Scientist: The target is a bacterial cupin domain protein: MNTNVLKDIPYADDKMGKRKVVDTDDILIMQIALKPGQAVPDHNANSNVHLLIIEGTITANLDGTENTLEKGSLTPVAYKTPMQIKNKTDTPATFLVLKTPNPAKMS

The starting antibody Fv, numbered sequentially along its heavy chain (HC) and light chain (LC), is: VH: EVQLVQSGAEVKKPGSSVKVSCKASGGTFSFMTISWVRQAPGQGLEWMGVIILFEDYPDYAQKFQGRVTITADESTSTAYMELSSLRSEDTAVYYCARVEIHRGNVWIDYWGQGTLVTVSS VL: NFMLTQPHSVSESPGKTVTISCTRSSGSITSRSVQWYQQRPGSAPTTVIYRNNNRPSGVPDRFSGSIDSSSNSASLTISGLKTEDEADYYCQSNEPGTNALVFGGGTKLTVL

Backbone model:
Amino acid sequence: MNTNVLKDIPYADDKMGKRKVVDTDDILIMQIALKPGQAVPDHNANSNVHLLIIEGTITANLDGTENTLEKGSLTPVAYKTPMQIKNKTDTPATFLVLKTPNPAKMS
Amino acid sequence: EVQLVQSGAEVKKPGSSVKVSCKASGGTFSFMTISWVRQAPGQGLEWMGVIILFEDYPDYAQKFQGRVTITADESTSTAYMELSSLRSEDTAVYYCARVEIHRGNVWIDYWGQGTLVTVSS
Amino acid sequence: NFMLTQPHSVSESPGKTVTISCTRSSGSITSRSVQWYQQRPGSAPTTVIYRNNNRPSGVPDRFSGSIDSSSNSASLTISGLKTEDEADYYCQSNEPGTNALVFGGGTKLTVL
Repeated sequence: MNTNVLKDIPYADDKMGKRKVVDTDDILIMQIALKPGQAVPDHNANSNVHLLIIEGTITANLDGTENTLEKGSLTPVAYKTPMQIKNKTDTPATFLVLKTPNPAKMS
Repeated sequence: EVQLVQSGAEVKKPGSSVKVSCKASGGTFSFMTISWVRQAPGQGLEWMGVIILFEDYPDYAQKFQGRVTITADESTSTAYMELSSLRSEDTAVYYCARVEIHRGNVWIDYWGQGTLVTVSS
Repeated sequence: NFMLTQPHSVSESPGKTVTISCTRSSGSITSRSVQWYQQRPGSAPTTVIYRNNNRPSGVPDRFSGSIDSSSNSASLTISGLKTEDEADYYCQSNEPGTNALVFGGGTKLTVL
């Protein structure tokens, strides 16, 4: 099944938007959609992660280091890394969270 | 602001299961992290597990792996903890707790009132 | 995995200052923050200190927390003791990289 991540992007008014794009043992791909000011709740990476910015700009604090991630960037985040991710801009942003392997296979 | 209201006390027989509920109000439930902690009579606090709702992924203390199931229902803003194969040593007060996470640090900011579960023949 | 060790009990007179220790068995006390919870008899715990020395709203400023990296320990200090401070106190930290909570064994504070 093919998903066009540029169509029907799951932005929401009252909370971050999310959808599952791929769910296999080898990889979980989530799409996150953040309106201006929205954030992902603080958490630790539950697998080895790559963040791929599709549109907009995201601020990611990864284990205390703040990163400004622009469209097209692909950023590795190691398993167990504390993450804070927020859209600090006035435009919408969407990105993919690529988890290898699927978190269900990590423990 | 956040309130956690738990289901009432239960008396159970050995070998059965118990499911304790924890209804949250005063926040956005889908962004909460809910931990479960128990306290046997005269004993200290013991972590059982957690659910991070936005990840839809529970994690359990090794001691309880295989016997505990933590779930949530977003439509009712309620978290659940089910403990199976009950023994007398499972007699305890069971607490749900809202957890905050910041830069890898984890702490409890709101506690439920507790649910006494008594396991006796 | 690590343990947090607290004294079983402490006592002190009203108006005085008490310090409750919390020693980490392995790894550095500074790797993750330390929290403190107060539990009065028959009640659920409440948070009195989080992230080493922050007080939730409503907690008096006579409650404070500190970290001593040389002894690998945290401390809860209660000054100006009141009889209402009589309770069990638990320290807590977490396993790095996880959300697993680790509690100390608890300290019974008696105010006489």

Colleague: Every structure and binding effect here is computed, not measured.

Scientist: Does G to A at LC position 97 make the antibody bind better?

Colleague: No, it is predicted to bind worse. This CDR-L3 glycine only grazes target N44 and K80. The alanine variant has no reliable pose, so contacts cannot explain the drop. Glycine stays.

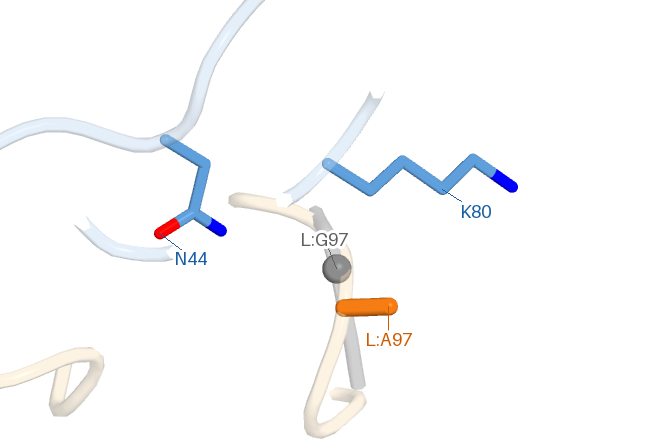
G to A at LC position 97, with the old residue gray, the new orange, and target N44 and K80 blue. The close-ups each come from a single predicted structure, whose polar contacts are dashed; only those that persist from model to model count as bonds in the text.

Scientist: Suppose someone swaps I to R at HC position 101. Is that an upgrade?

Colleague: No, a predicted downgrade. The CDR-H3 isoleucine rests against target D42 and H43. Arginine might seem a natural partner for aspartate, but no dependable pose emerges to support that pairing. Isoleucine stays.

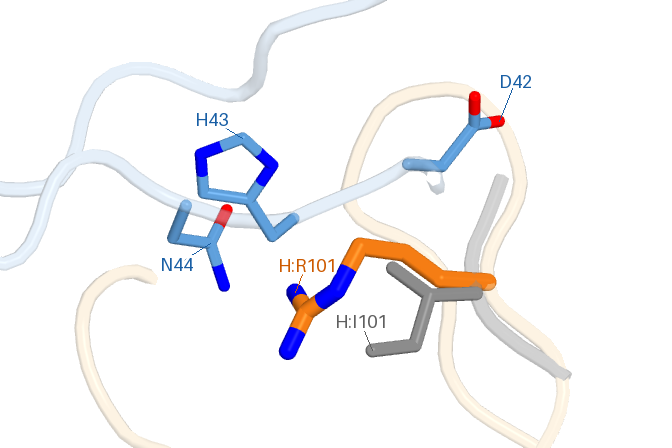
I to R at HC position 101, laid onto the parent's pose beside target D42, H43 and N44.

Scientist: Are F to L at HC position 31 and G to Y at LC position 97 together expected to increase affinity?

Colleague: No, little change is expected. In CDR-H1, phenylalanine lies against target K15, M16 and P41, while leucine keeps only K15. The tyrosine adds a backbone hydrogen bond to target N44 and contacts with D63 and P82. HC E55 gains packing on target H43, but HC H102 loses its bond to target D42. Gains and losses may cancel, and neither mutation is kept.

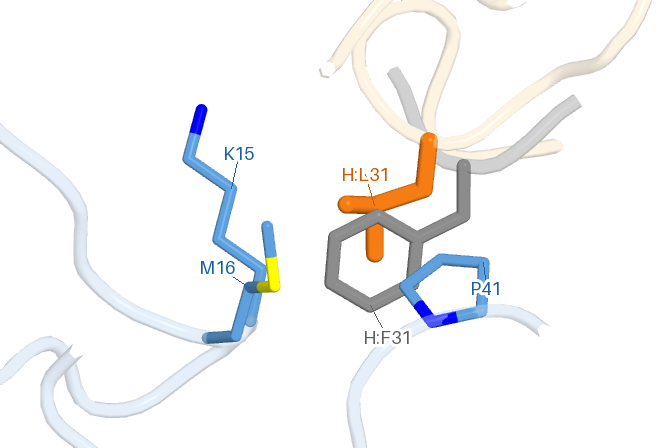
F to L at HC position 31, with target K15, M16 and P41.

Scientist: Consider F to H at HC position 54. Does it raise, lower or preserve binding?

Colleague: It lowers predicted binding. This CDR-H2 phenylalanine nestles among target M16, V40, P41 and H43, and its backbone bonds to K18. The variant cannot be placed confidently, but a more polar ring plausibly suits this largely hydrophobic patch less well. The parent stands.

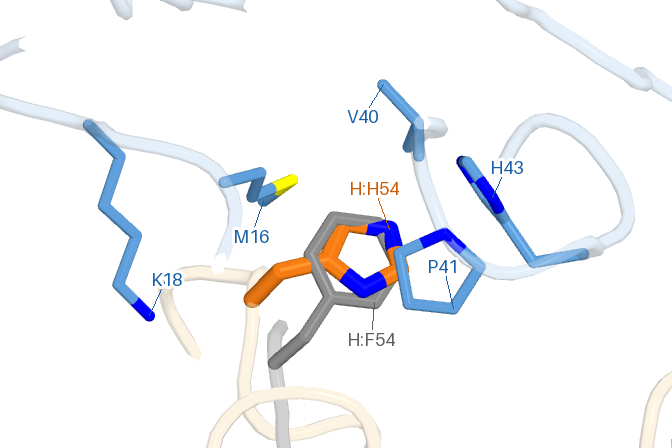
F to H at HC position 54, with target M16, K18, V40, P41 and H43.

Scientist: Would you expect P to Y at LC position 96 to destabilise the complex?

Colleague: No, it is predicted to stabilise it. The CDR-L3 proline makes no lasting target contact, whereas tyrosine leans on target D63 and hydrogen-bonds to it. A longer side chain with a donor probably suits that carboxylate. This becomes the parent.

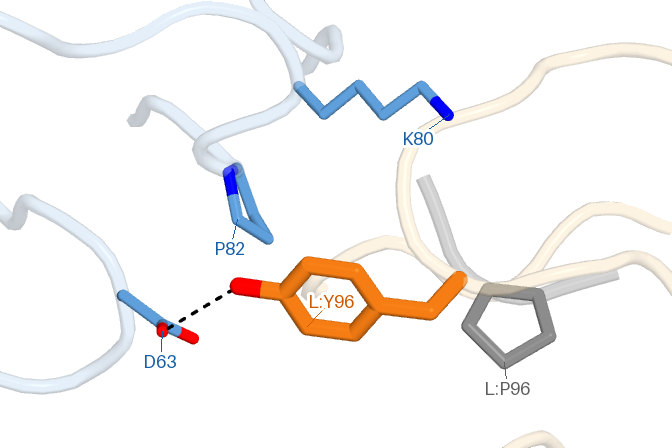
P to Y at LC position 96, with target D63, K80 and P82.

Scientist: Does Y to F at HC position 57 improve binding?

Colleague: Yes, computed binding goes up, and the mutation is kept. The CDR-H2 tyrosine touches target P103 and A104; phenylalanine retains only P103. The contacts don't explain the gain, though shedding a hydroxyl may help beside a nonpolar proline.

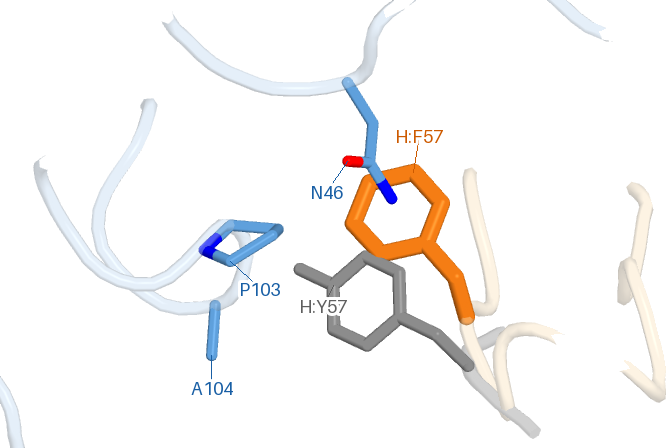
Y to F at HC position 57, with target N46, P103 and A104.

Scientist: Would F to P at HC position 54 be an upgrade?

Colleague: No, a large predicted downgrade, so phenylalanine stays. Proline keeps target M16, P41 and the backbone bond to K18, but misses V40 and H43. Contacts shift elsewhere too, and a new salt bridge from HC E74 to target K15 apparently cannot compensate.

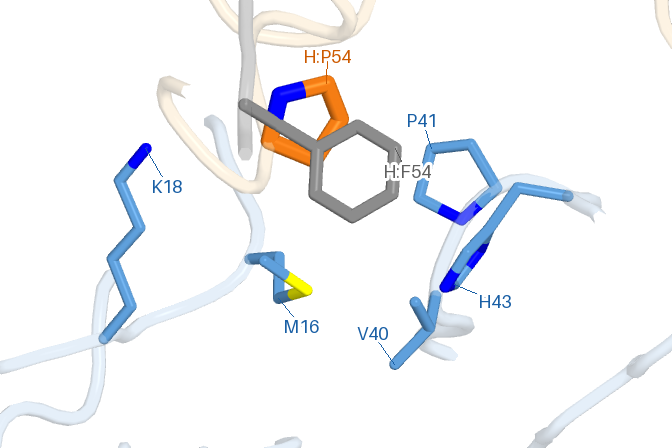
F to P at HC position 54, with target M16, K18, V40, P41 and H43.

Scientist: Is F to S at HC position 54 expected to increase affinity?

Colleague: No, a large decrease is expected. Serine still meets target M16 and P41, but loses V40, H43 and the bond to K18. It is probably too small and polar to cover the patch. The parent is unchanged.

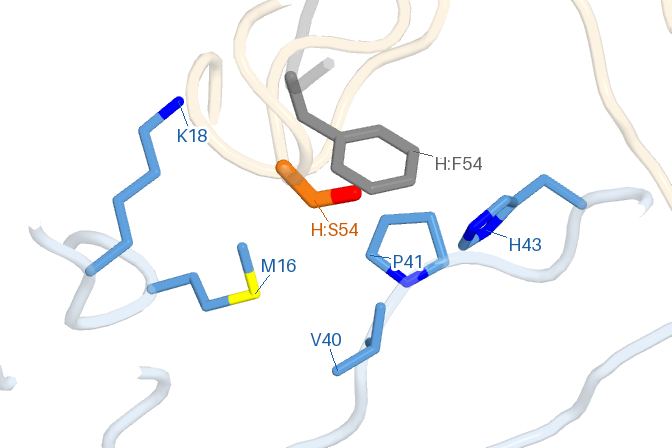
F to S at HC position 54, with target M16, K18, V40, P41 and H43.

Scientist: Consider F to N at HC position 54. Which way does binding go?

Colleague: Sharply down, in the prediction. Asparagine is bigger than serine, yet it too holds only target M16 and P41. An amide seems a poor substitute for a broad hydrophobic face, and the variant is dropped.

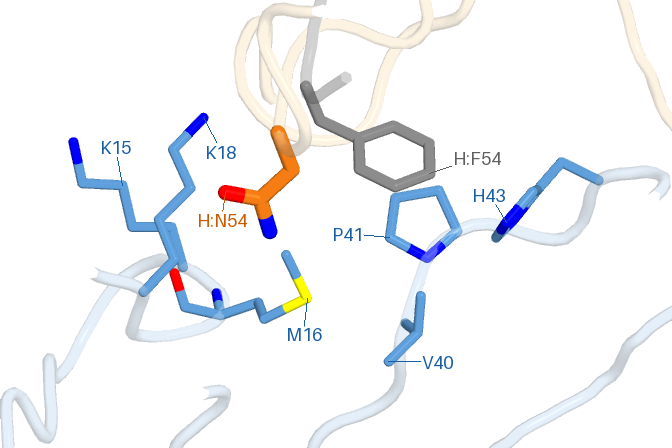
F to N at HC position 54, with target M16, V40, P41 and H43.

Scientist: Would I to N at HC position 101, with Y to H at LC position 96, destabilise the complex?

Colleague: No, the modelled complex is more stable, and both carry forward. Asparagine sits against target D42, as isoleucine does in the parent. Histidine keeps tyrosine's hydrogen bond to target D63 and its contact with P82. HC T28 now meets target K15, though hydrogen bonds to target K15, H43 and N44 disappear elsewhere. The contacts offer no clear explanation, and this variant cannot separate the two mutations.

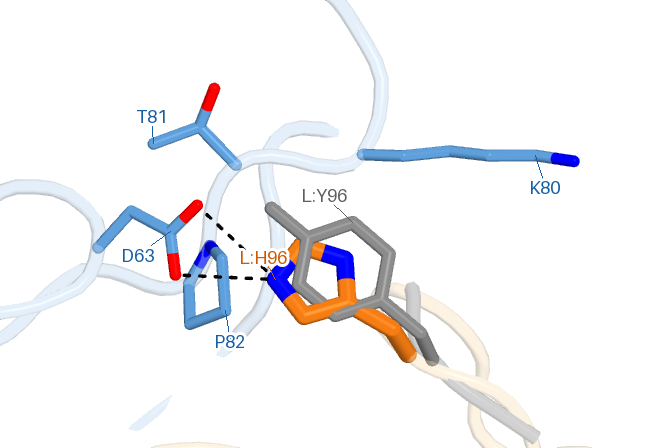
Y to H at LC position 96, with target D63, K80, T81 and P82.

Scientist: Does F to M at HC position 31, with G to A at LC position 97, improve binding?

Colleague: No, predicted binding is far worse, and neither is kept. Methionine preserves the contacts with target K15, M16 and P41. Alanine adds a backbone bond to target N44, while LC H96 loses target P82. The alanine is unfavourable alone in the starting design, but methionine may share the blame.

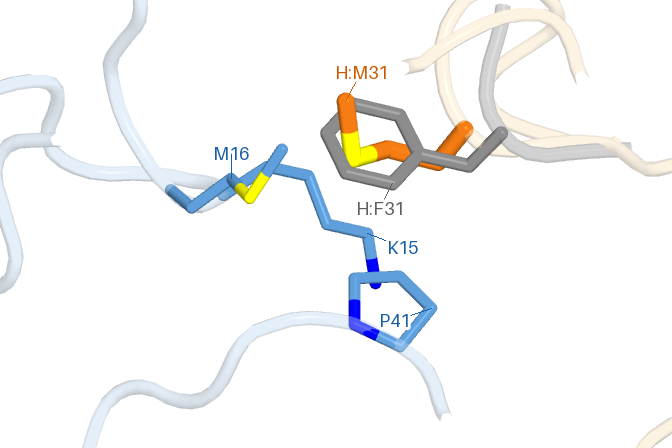
F to M at HC position 31, with target K15, M16 and P41.

Scientist: Suppose someone swaps T to S at LC position 98. An upgrade?

Colleague: Yes, a predicted upgrade, and the new parent. This CDR-L3 threonine brushes target N44 and K80, and serine only N44, but neighbouring LC N99 regains a hydrogen bond to target N44. Removing the methyl group may let the loop settle better.

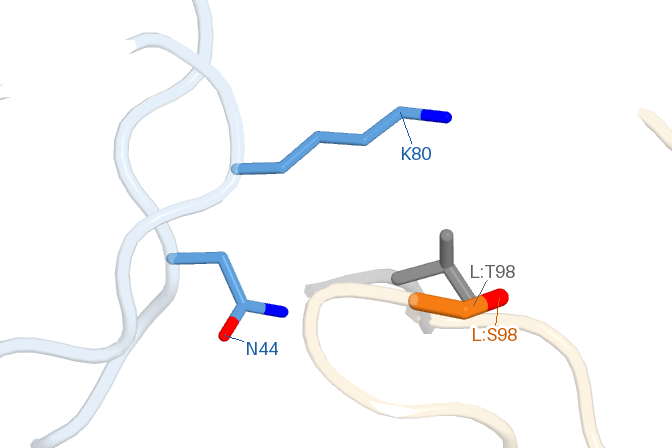
T to S at LC position 98, with target N44 and K80.

Scientist: Is H to Y at LC position 96 expected to increase affinity now?

Colleague: No, a decrease is expected, so histidine stays. Both rings bond to target D63 and lie against D63 and P82. With tyrosine, the HC gains hydrogen bonds to target K15 and Q84, but LC N99 loses its bond to target N44. The smaller ring may fit this loop better.

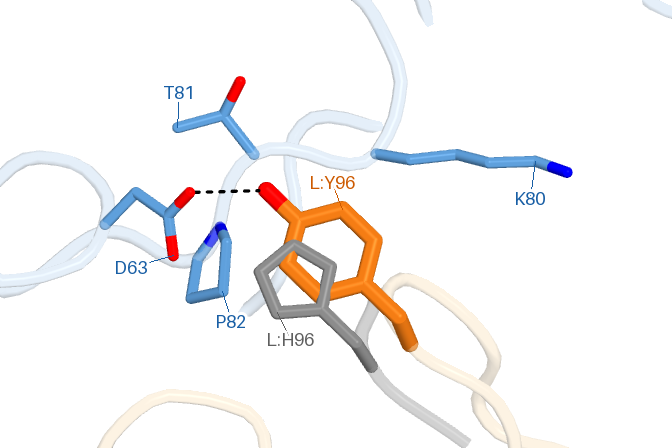
H to Y at LC position 96, with target D63, K80, T81 and P82.

Scientist: Consider G to R at LC position 97. Does it raise, lower or preserve binding?

Colleague: It greatly lowers predicted binding, so glycine stays. Where glycine skims target N44, K80 and P82, arginine forms a salt bridge with D63 and a hydrogen bond to T81. However, LC H96 loses target P82 and LC N99 loses its bond to target N44, which may outweigh those gains.

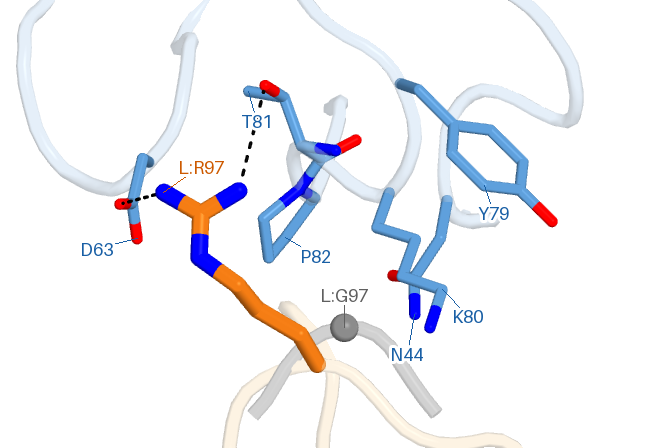
G to R at LC position 97, with target N44, D63, K80, T81 and P82.

Scientist: Would you expect G to Y at LC position 97, on its own, to destabilise the complex?

Colleague: Yes, strong destabilisation is predicted, and the parent stands. Tyrosine bonds to target N44 and D63 and presses against D63, K80 and P82, yet LC H96 and N99 suffer the same losses as with arginine. Its earlier pairing with HC L31 comes out about even, so the cost probably depends on the surrounding residues.

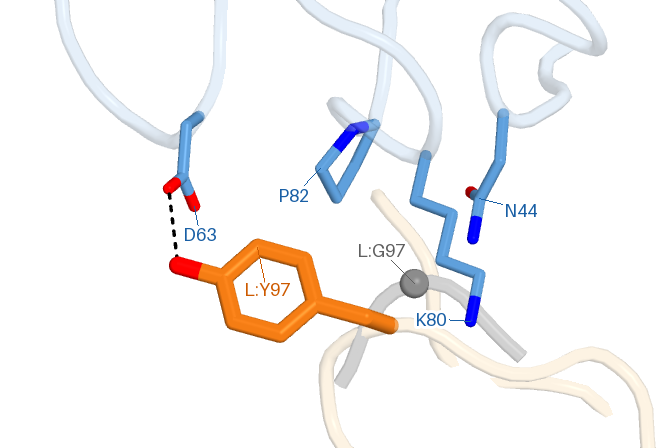
G to Y at LC position 97, with target N44, D63, K80 and P82.

Scientist: Does F to T at HC position 54 make it bind better?

Colleague: No, computed binding is far worse, and phenylalanine stays. There is no trustworthy pose to inspect, but a short, branched side chain presumably cannot span target M16, V40, P41 and H43 as the ring does.

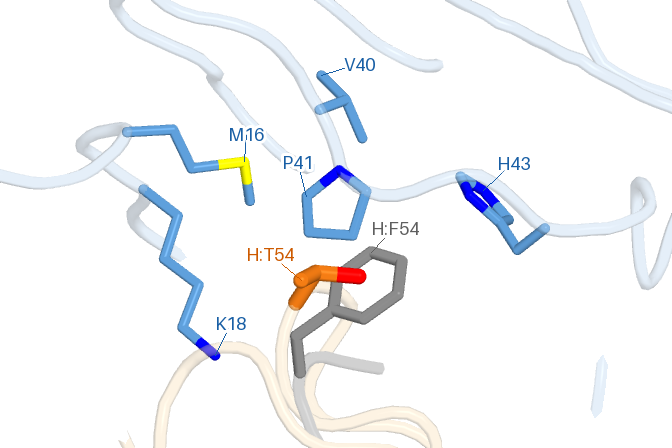
F to T at HC position 54, with target M16, K18, V40, P41 and H43.

Scientist: Suppose someone combines F to S at HC position 57 with R to E at HC position 103. An upgrade?

Colleague: No, a predicted downgrade, so neither is kept. Serine still touches target P103 and trades packing against N46 for hydrogen bonds to N46 and K99. In CDR-H3, glutamate keeps arginine's backbone bond to target D42 but loses Q84. HC F31 also loses target P41, and HC F54 its bond to target K18. Either mutation could be responsible.

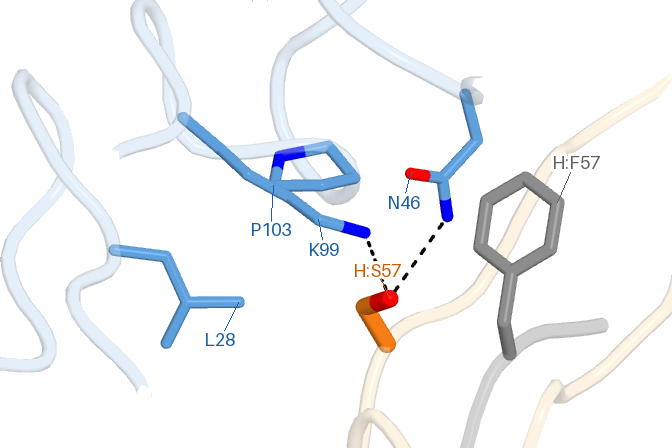
F to S at HC position 57, with target L28, N46, K99 and P103.

Scientist: Which design comes out best overall?

Colleague: The one with HC F57 and N101 and LC H96 and S98. It has a confidently modelled interface and is predicted to bind far better than the start: VH: EVQLVQSGAEVKKPGSSVKVSCKASGGTFSFMTISWVRQAPGQGLEWMGVIILFEDFPDYAQKFQGRVTITADESTSTAYMELSSLRSEDTAVYYCARVENHRGNVWIDYWGQGTLVTVSS VL: NFMLTQPHSVSESPGKTVTISCTRSSGSITSRSVQWYQQRPGSAPTTVIYRNNNRPSGVPDRFSGSIDSSSNSASLTISGLKTEDEADYYCQSNEHGSNALVFGGGTKLTVL

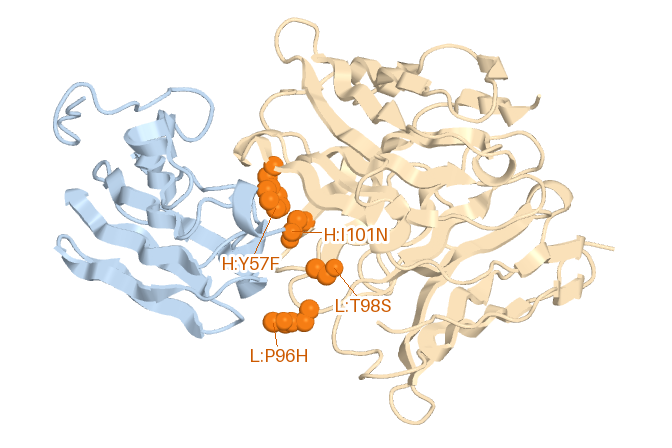
The whole final complex, with the target pale blue, the binder pale orange and side chains that differ from the start as orange spheres.

Scientist: So what does this target want from a binder?

Colleague: The predictions most clearly favour phenylalanine at HC position 54, covering target M16, V40, P41 and H43, with HC F31 alongside. They prefer phenylalanine to tyrosine at HC position 57, against target P103. HC E55 pairs with target K99, and HC N101 and R103 meet target D42, though no variant isolates the value of those three.

In the LC, they favour histidine at position 96 as a hydrogen-bond partner for target D63, followed by small residues, G97 and S98, that seem to leave LC N99 free to reach target N44. They argue against smaller or polar replacements for HC F54, arginine at HC position 101, and side chains at LC position 97 that gain contacts at their neighbours' expense.